Designing a nanobody against CsgC

The target is curli assembly protein CsgC from Burkholderiaceae: MLIADSNPAVWFDANSNQSQVVVVPYVEWAREARLEYQLNVVNSGRTGTSNVSQGGTLSVSPGRPQAVSTVRVTPQVGGSCEVDLTLREGDKEIGRYSYDCTAKK

The starting nanobody, numbered sequentially along its chain: EVQLVESGGGLVQAGGSLRLFCAASGFTVSSYPMAWLRQAPGKRREWVALISRSGNLSYADSVKDRFTISRDNAKNTVSLQMNSLKPEDTAIYFCARLGRSEGRLWGQGTQVTVSS

Folding the sequences together gives this model.
Amino acid sequence: MLIADSNPAVWFDANSNQSQVVVVPYVEWAREARLEYQLNVVNSGRTGTSNVSQGGTLSVSPGRPQAVSTVRVTPQVGGSCEVDLTLREGDKEIGRYSYDCTAKK
Amino acid sequence: EVQLVESGGGLVQAGGSLRLFCAASGFTVSSYPMAWLRQAPGKRREWVALISRSGNLSYADSVKDRFTISRDNAKNTVSLQMNSLKPEDTAIYFCARLGRSEGRLWGQGTQVTVSS
């Protein structure tokens, strides 16, 4: 018997290669649900600002972490970089989550 | 065999601090997302803090800035530092391993009781 959680588990797996960062948000919930997501990536610096948005739906089920999307970004040195995830179920906002992809000095 | 064992729970006055430990055997904690959950009497279980494979931290709004999850790869443990404790933090706290389709791995839990 699976125990339903009051909120989903949300985490970001990120890997860096030279100057590129690959970020994958994951969602897992101890109940069946169909969620709407909005993913926003803001990469700012001396060469300008890149702002990429995408949305979609995500089906979650107990014990099965679901990848939301794969984000590939090249953060600017001295700039800022953020990956934002918003989850909704119908009209209810489930939560907001973010990952700091800012380049390390 | 794969196992998680929580410890460090107890009775503490409101405003106090407590540190929980989760010892893992049979797998390496840095190879999986690891988390702390809690379940208060009569309530559903809720996620409180998560640390990803790469070390990224995530917190529930109710514990943000008060709790800190950390990982000690040399000891193969995950810890939860709890500061500024409130009576509503009273719960059984569980350590969990995520990231695989074979379901979650849970410990037996450790009781935290915060008195006013």
């Amino acid at each position: 018997m699976l125990i339903a959680d009051s909120n989903p588990a949300v985490w970001f797996d990120a890997n860096s290669n030279q100057s590129q960062v690959v970020v994958v948000p994951y969602v897992e919930w101890a109940r069946e649900a169909r969620l709407e997501y909005q993913l926003n990536v803001v990469n700012s610096g001396r060469t300008g600002t890149s702002n990429v948005s995408q949305g979609g739906t995500l089906s979650v089920s107990p014990g099965r972490p679901q990848a939301v999307s794969t984000v590939r970004v090249t953060p600017q040195v001295g700039g800022s970089c953020e990956v934002d995830l918003t989850l909704r179920e119908g009209d209810k906002e489930i939560g907001r989550y973010s990952y700091d992809c800012t380049a390390k000095k | 065999e794969v196992q998680l064992v929580e410890s460090g729970g107890g009775l503490v006055q409101a405003g106090g601090s407590l540190r929980l430990f989760c010892a893992a055997s049979g797998f390496t904690v840095s190879s999986y997302p690891m988390a702390w959950l809690r379940q208060a009497p009569g309530k559903r279980r809720e996620w409180v803090a998560l640390i990803s494979r790469s070390g990224n931290l995530s917190y529930a709004d109710s514990v943000k800035d008060r709790f800190t999850i950390s990982r000690d790869n040399a000891k193969n443990t995950v810890s939860l530092q709890m500061n500024s404790l409130k009576p509503e933090d009273t719960a059984i706290y569980f350590c969990a391993r995520l990231g695989r389709s074979e379901g979650r791995l849970w410990g037996q839990g450790t009781q935290v009781t915060v008195s006013s």

None of these binders has been made or tested, so every structure and outcome is a prediction.

1. What does changing the binder's Ser52 to Val do? This CDR2 serine has no assignable contacts, since the starting design lacks a reliable pose. Prediction: the mutant is inferior by the score. Its pose is also uncertain, so contacts cannot explain why.

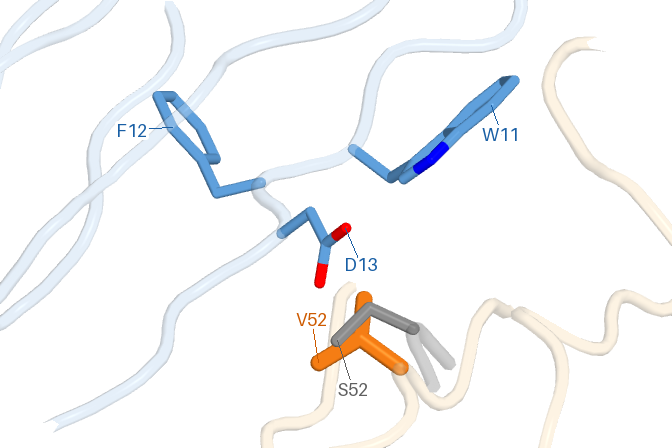
Ser52 to Val near target Trp11, Phe12 and Asp13, with the old side chain gray, the new orange and target residues blue. The close-ups each come from a single predicted structure, whose polar contacts are dashed; only those that persist from model to model count as bonds in the text.

2. What about Ser54 to Asn, also in CDR2? This serine's partners are likewise unknown. Prediction: the score is about level. Asn54 rests against target Ala14, to no evident benefit, and the starting design remains the running best.

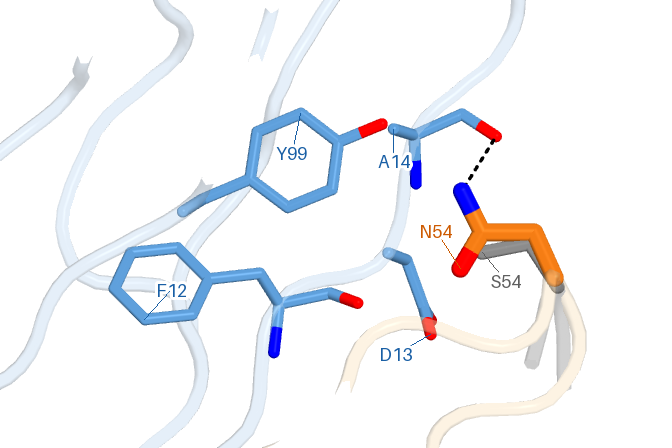
Ser54 to Asn, with target Phe12, Asp13, Ala14 and Tyr99.

3. How does Gly103 to Pro fare in CDR3? The glycine has no established contacts. Prediction: the mutant binds better and becomes the running best. Pro103 makes no consistent contact with the target, so it may help indirectly, by stiffening the loop.

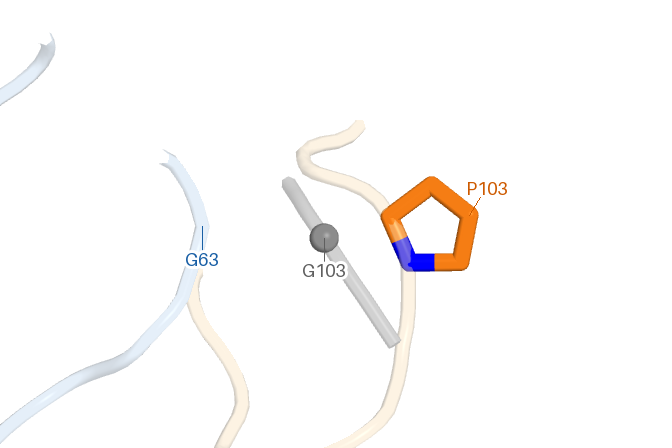
Gly103 to Pro, with target Gly63.

4. What follows from Ser54 to Pro? In the running best, the serine hydrogen-bonds to the backbone of target Ala14. Prediction: binding hardly changes, and Ser54 stays. Proline packs against Ala14 instead. Binder Arg45 and Arg53 gain contacts while Leu50 and Asn56 lose some, and these shifts may cancel out.

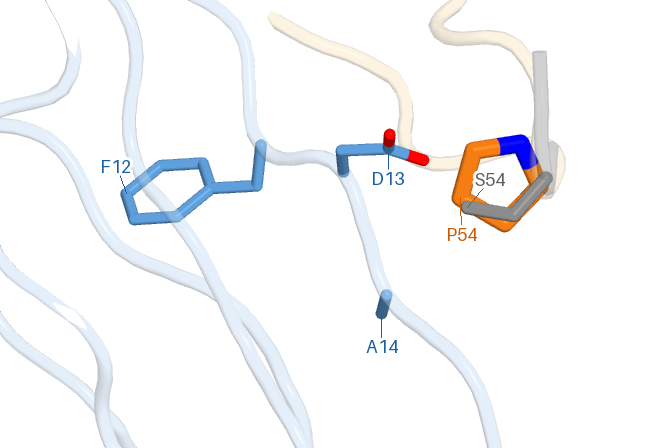
Ser54 to Pro, with target Phe12, Asp13 and Ala14.

5. How does Arg100 to Leu compare? This CDR3 arginine only grazes target Pro65. Prediction: by the score, the mutant is inferior. Leucine packs against target Tyr26 and Pro65, so the contacts do not explain the decline.

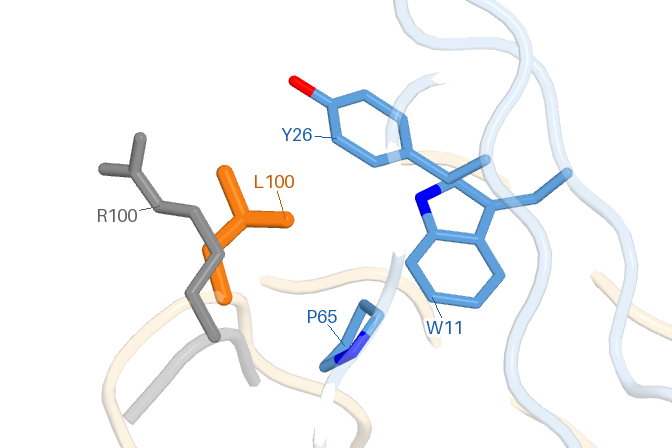
Arg100 to Leu, with target Trp11, Tyr26 and Pro65.

6. What comes of Leu57 to Tyr? This CDR2 leucine has no lasting contact with the target. Prediction: the two designs score about equally, and Leu57 stays. Tyrosine just brushes target Ser98, while binder Asn56 and Arg104 each lose a contact. Position 57 seems peripheral.

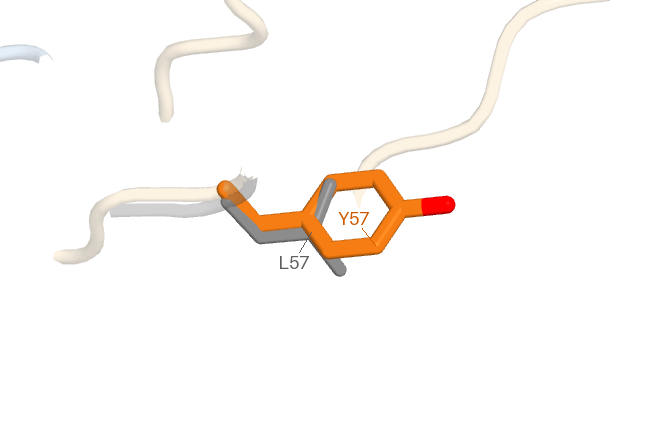
Leu57 to Tyr, with no target residue near enough to draw.

7. What is the effect of Gly99 to Arg in CDR3? The glycine lightly touches target Pro65. Prediction: the mutant binds far worse and has no reliable pose. There may be no room for a side chain, or the loop may need glycine's flexibility.

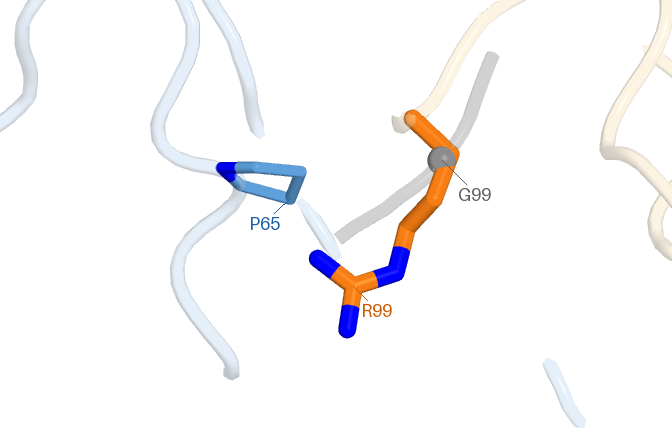
Gly99 to Arg, with target Pro65.

8. What happens with Arg104 to Trp? This CDR3 arginine forms salt bridges with target Asp5 and Glu28, and also packs against Glu28. Prediction: the mutant is greatly inferior by the score. Its placement becomes uncertain, probably because a neutral ring cannot replace the charge pairing.

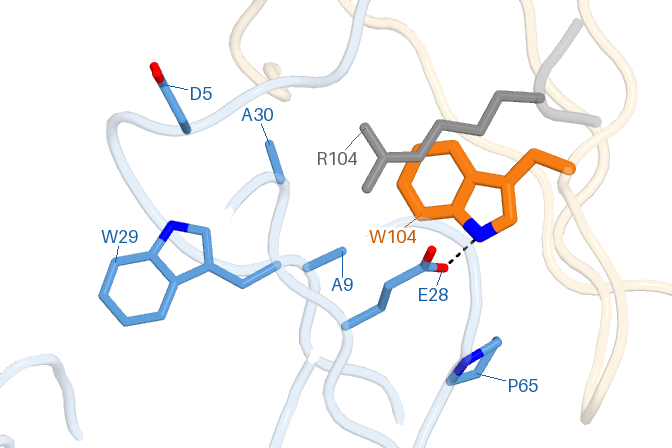
Arg104 to Trp, with target residues including Asp5, Glu28 and Ala30.

9. And Arg104 to Ser? A small polar residue now replaces the arginine that pairs with target Asp5 and Glu28. Prediction: binding is much worse, again without a dependable pose. Large and small neutral replacements both do badly, suggesting that the positive charge matters.

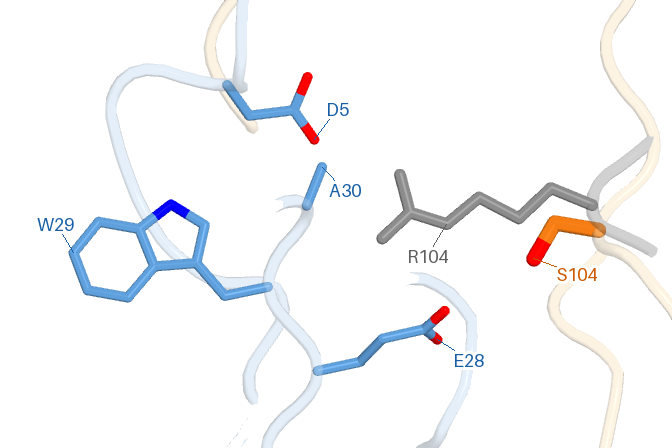
Arg104 to Ser laid onto the earlier design's pose, with target Asp5, Glu28, Trp29 and Ala30.

10. What does Ser58 to Thr do in CDR2? The serine hydrogen-bonds to the backbone of target Val10. Prediction: the mutant is superior by the score and becomes the running best. Threonine keeps that bond and adds packing against target Val10 and Tyr97, likely thanks to its extra methyl group. Elsewhere, binder Arg45 gains contact with target Asp5, while binder Asn56 loses its hydrogen bonds to target Phe12 and Tyr99.

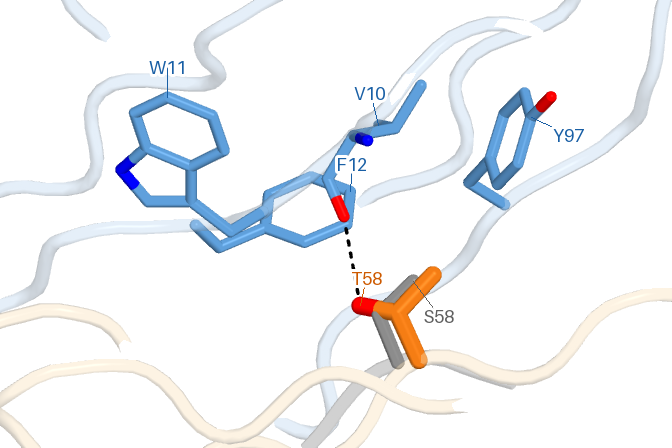
Ser58 to Thr, with target Val10, Trp11, Phe12 and Tyr97.

11. How does Asn56 to Ile fare? This CDR2 asparagine now simply lies against target Phe12 and Tyr99. Prediction: the mutant binds better, and Ile56 joins the running best. Isoleucine keeps both contacts and reaches target Ala14. This largely nonpolar patch probably suits a hydrocarbon better than an amide that no longer hydrogen-bonds to it.

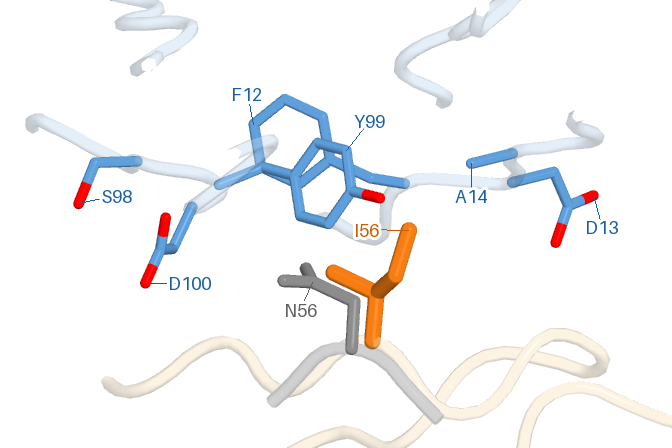
Asn56 to Ile, with target residues including Phe12, Ala14 and Tyr99.

12. What about Ser52 to Asp? The serine packs against target Trp11 and hydrogen-bonds to the backbone of target Phe12. Prediction: the score marks this mutant as far inferior. No reliable pose remains. Aspartate is larger and charged, and may fit poorly so close to the target's backbone.

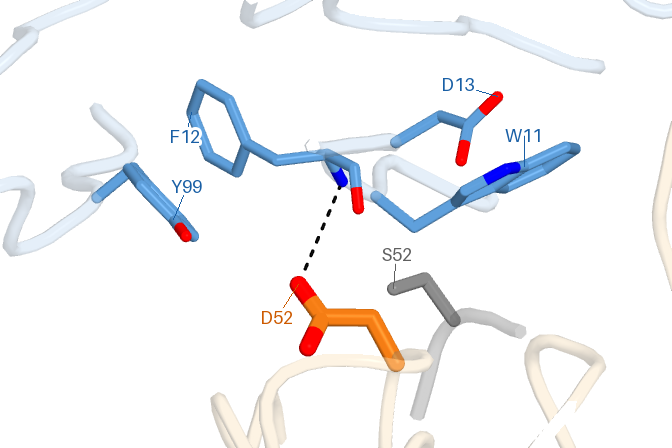
Ser52 to Asp, with target Trp11, Phe12, Asp13 and Tyr99.

13. What follows from Leu98 to Tyr in CDR3? The leucine rests on target Trp11. Prediction: binding is better, making this the new running best. Tyrosine touches target Ala9 and Glu28 as well as Trp11, and that broader coverage is the likely reason. Meanwhile, binder Trp47 gains packing against target Tyr97 and loses contacts with Asp5 and Asn7.

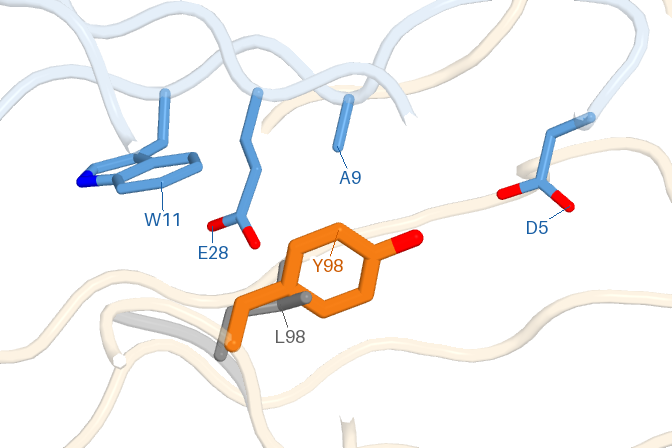
Leu98 to Tyr, with target Asp5, Ala9, Trp11 and Glu28.

14. How does Arg53 to Tyr compare? This CDR2 arginine forms a salt bridge with target Asp13. Prediction: the mutant binds far worse. Tyrosine still lies against Asp13, but contact alone appears a poor substitute for an opposite charge.

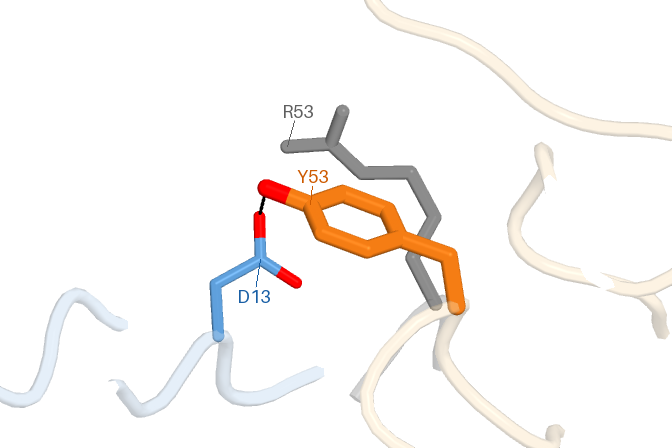
Arg53 to Tyr, with target Asp13.

15. What does Ser52 to Asp do with binder Tyr98 in place? The serine still touches target Trp11 and bonds to the Phe12 backbone. Prediction: the mutant is again far inferior by the score. The pose is once more uncertain, suggesting that Tyr98 does not relieve the constraint here.

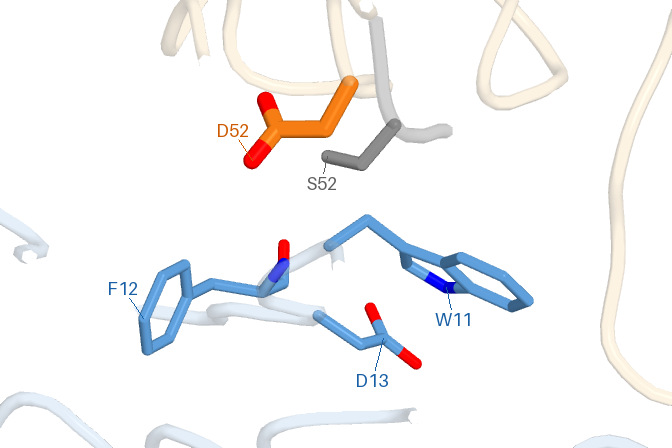
Ser52 to Asp, with target Trp11, Phe12 and Asp13.

16. What is the effect of Gly99 to Ile? The glycine now skims target Glu28 and Pro65. Prediction: much worse binding, with no settled pose. Hydrophobic isoleucine shares charged arginine's fate, which points to limited space or backbone shape as the cause.

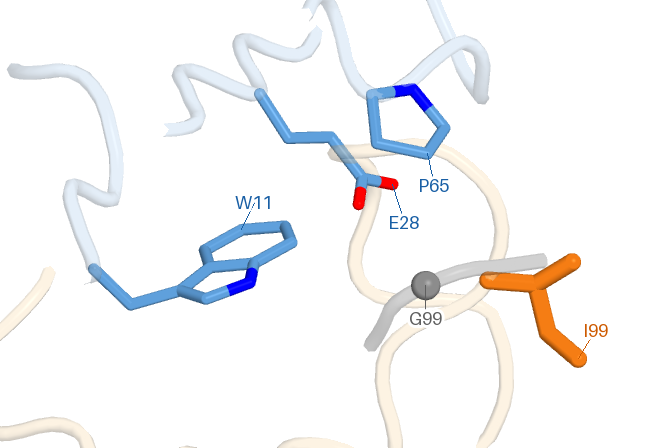
Gly99 to Ile laid onto the earlier design's pose, with target Trp11, Glu28 and Pro65.

17. What happens with Ser52 to Thr? This adds a methyl group to the serine that contacts target Trp11 and the Phe12 backbone. Prediction: by the score, the mutant is far inferior. Threonine still packs against Trp11 but loses the Phe12 hydrogen bond, and binder Ser54 loses its bond to target Ala14. Valine, aspartate and threonine are all bulkier than serine, so the site is probably tight.

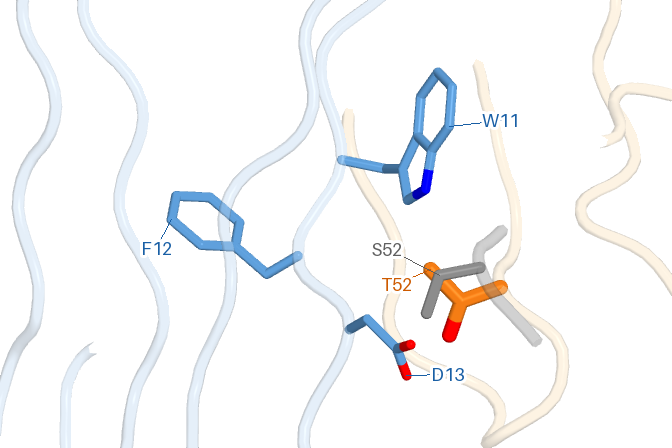
Ser52 to Thr, with target Trp11, Phe12 and Asp13.

18. What comes of Ser101 to Gly in CDR3? The serine makes only glancing contact with target Gly63. Prediction: the mutant binds far worse and lacks a reliable pose. So light a contact does not explain this, though glycine may loosen the loop.

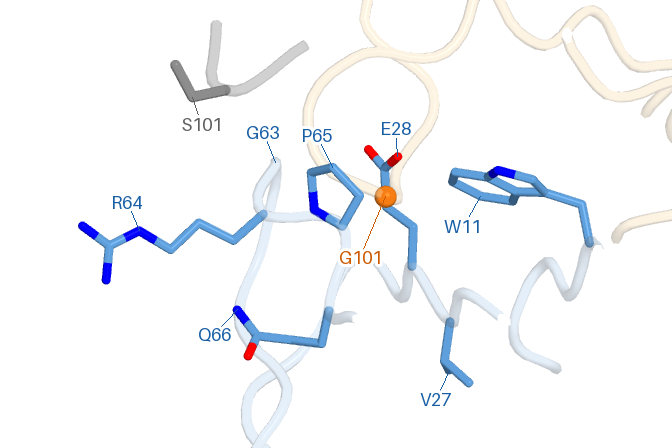
Ser101 to Gly laid onto the earlier design's pose, with target residues including Gly63, Arg64 and Pro65.

The best design overall carries Gly103 to Pro, Ser58 to Thr, Asn56 to Ile and Leu98 to Tyr. It is predicted to bind far better than the start, with a confidently modelled interface.

Its sequence is: EVQLVESGGGLVQAGGSLRLFCAASGFTVSSYPMAWLRQAPGKRREWVALISRSGILTYADSVKDRFTISRDNAKNTVSLQMNSLKPEDTAIYFCARYGRSEPRLWGQGTQVTVSS

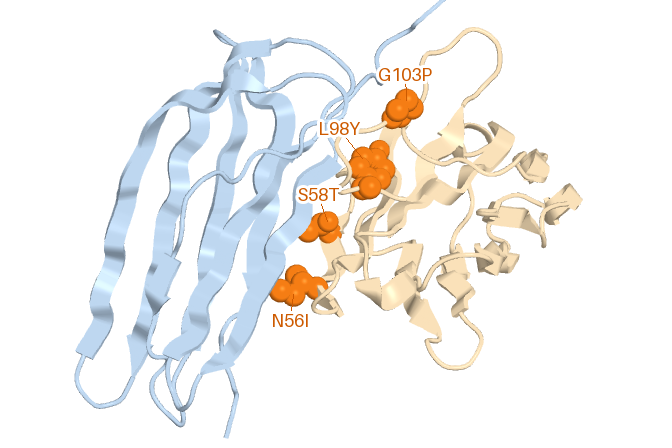
The final complex, with the target pale blue, the binder pale orange and the changed side chains as orange spheres.

The predictions favor a binder that covers the target's strand from Ala9 to Ala14. Binder Pro33, Leu50, Ser52 and Tyr98 gather around target Trp11, with an aromatic ring preferred to leucine at 98. Hydrophobic Ile56 suits target Phe12, Ala14 and Tyr99. Small hydroxyl side chains at binder positions 52, 54 and 58 hydrogen-bond to the strand's backbone: 52 favors serine, 58 favors threonine, and 54 is more tolerant.

Positive charges are favored opposite the target's acids, with binder Arg53 meeting Asp13, and Arg104 and Arg45 meeting Asp5. Framework residues Arg44, Arg45 and Trp47 hold the target's N-terminal stretch, though none was mutated. In CDR3, the predictions favor keeping Gly99, Arg100, Ser101 and Pro103, despite their scant contact with the target. They argue against added bulk at binder positions 52 and 99, glycine at 101, and neutral replacements for Arg53 or Arg104.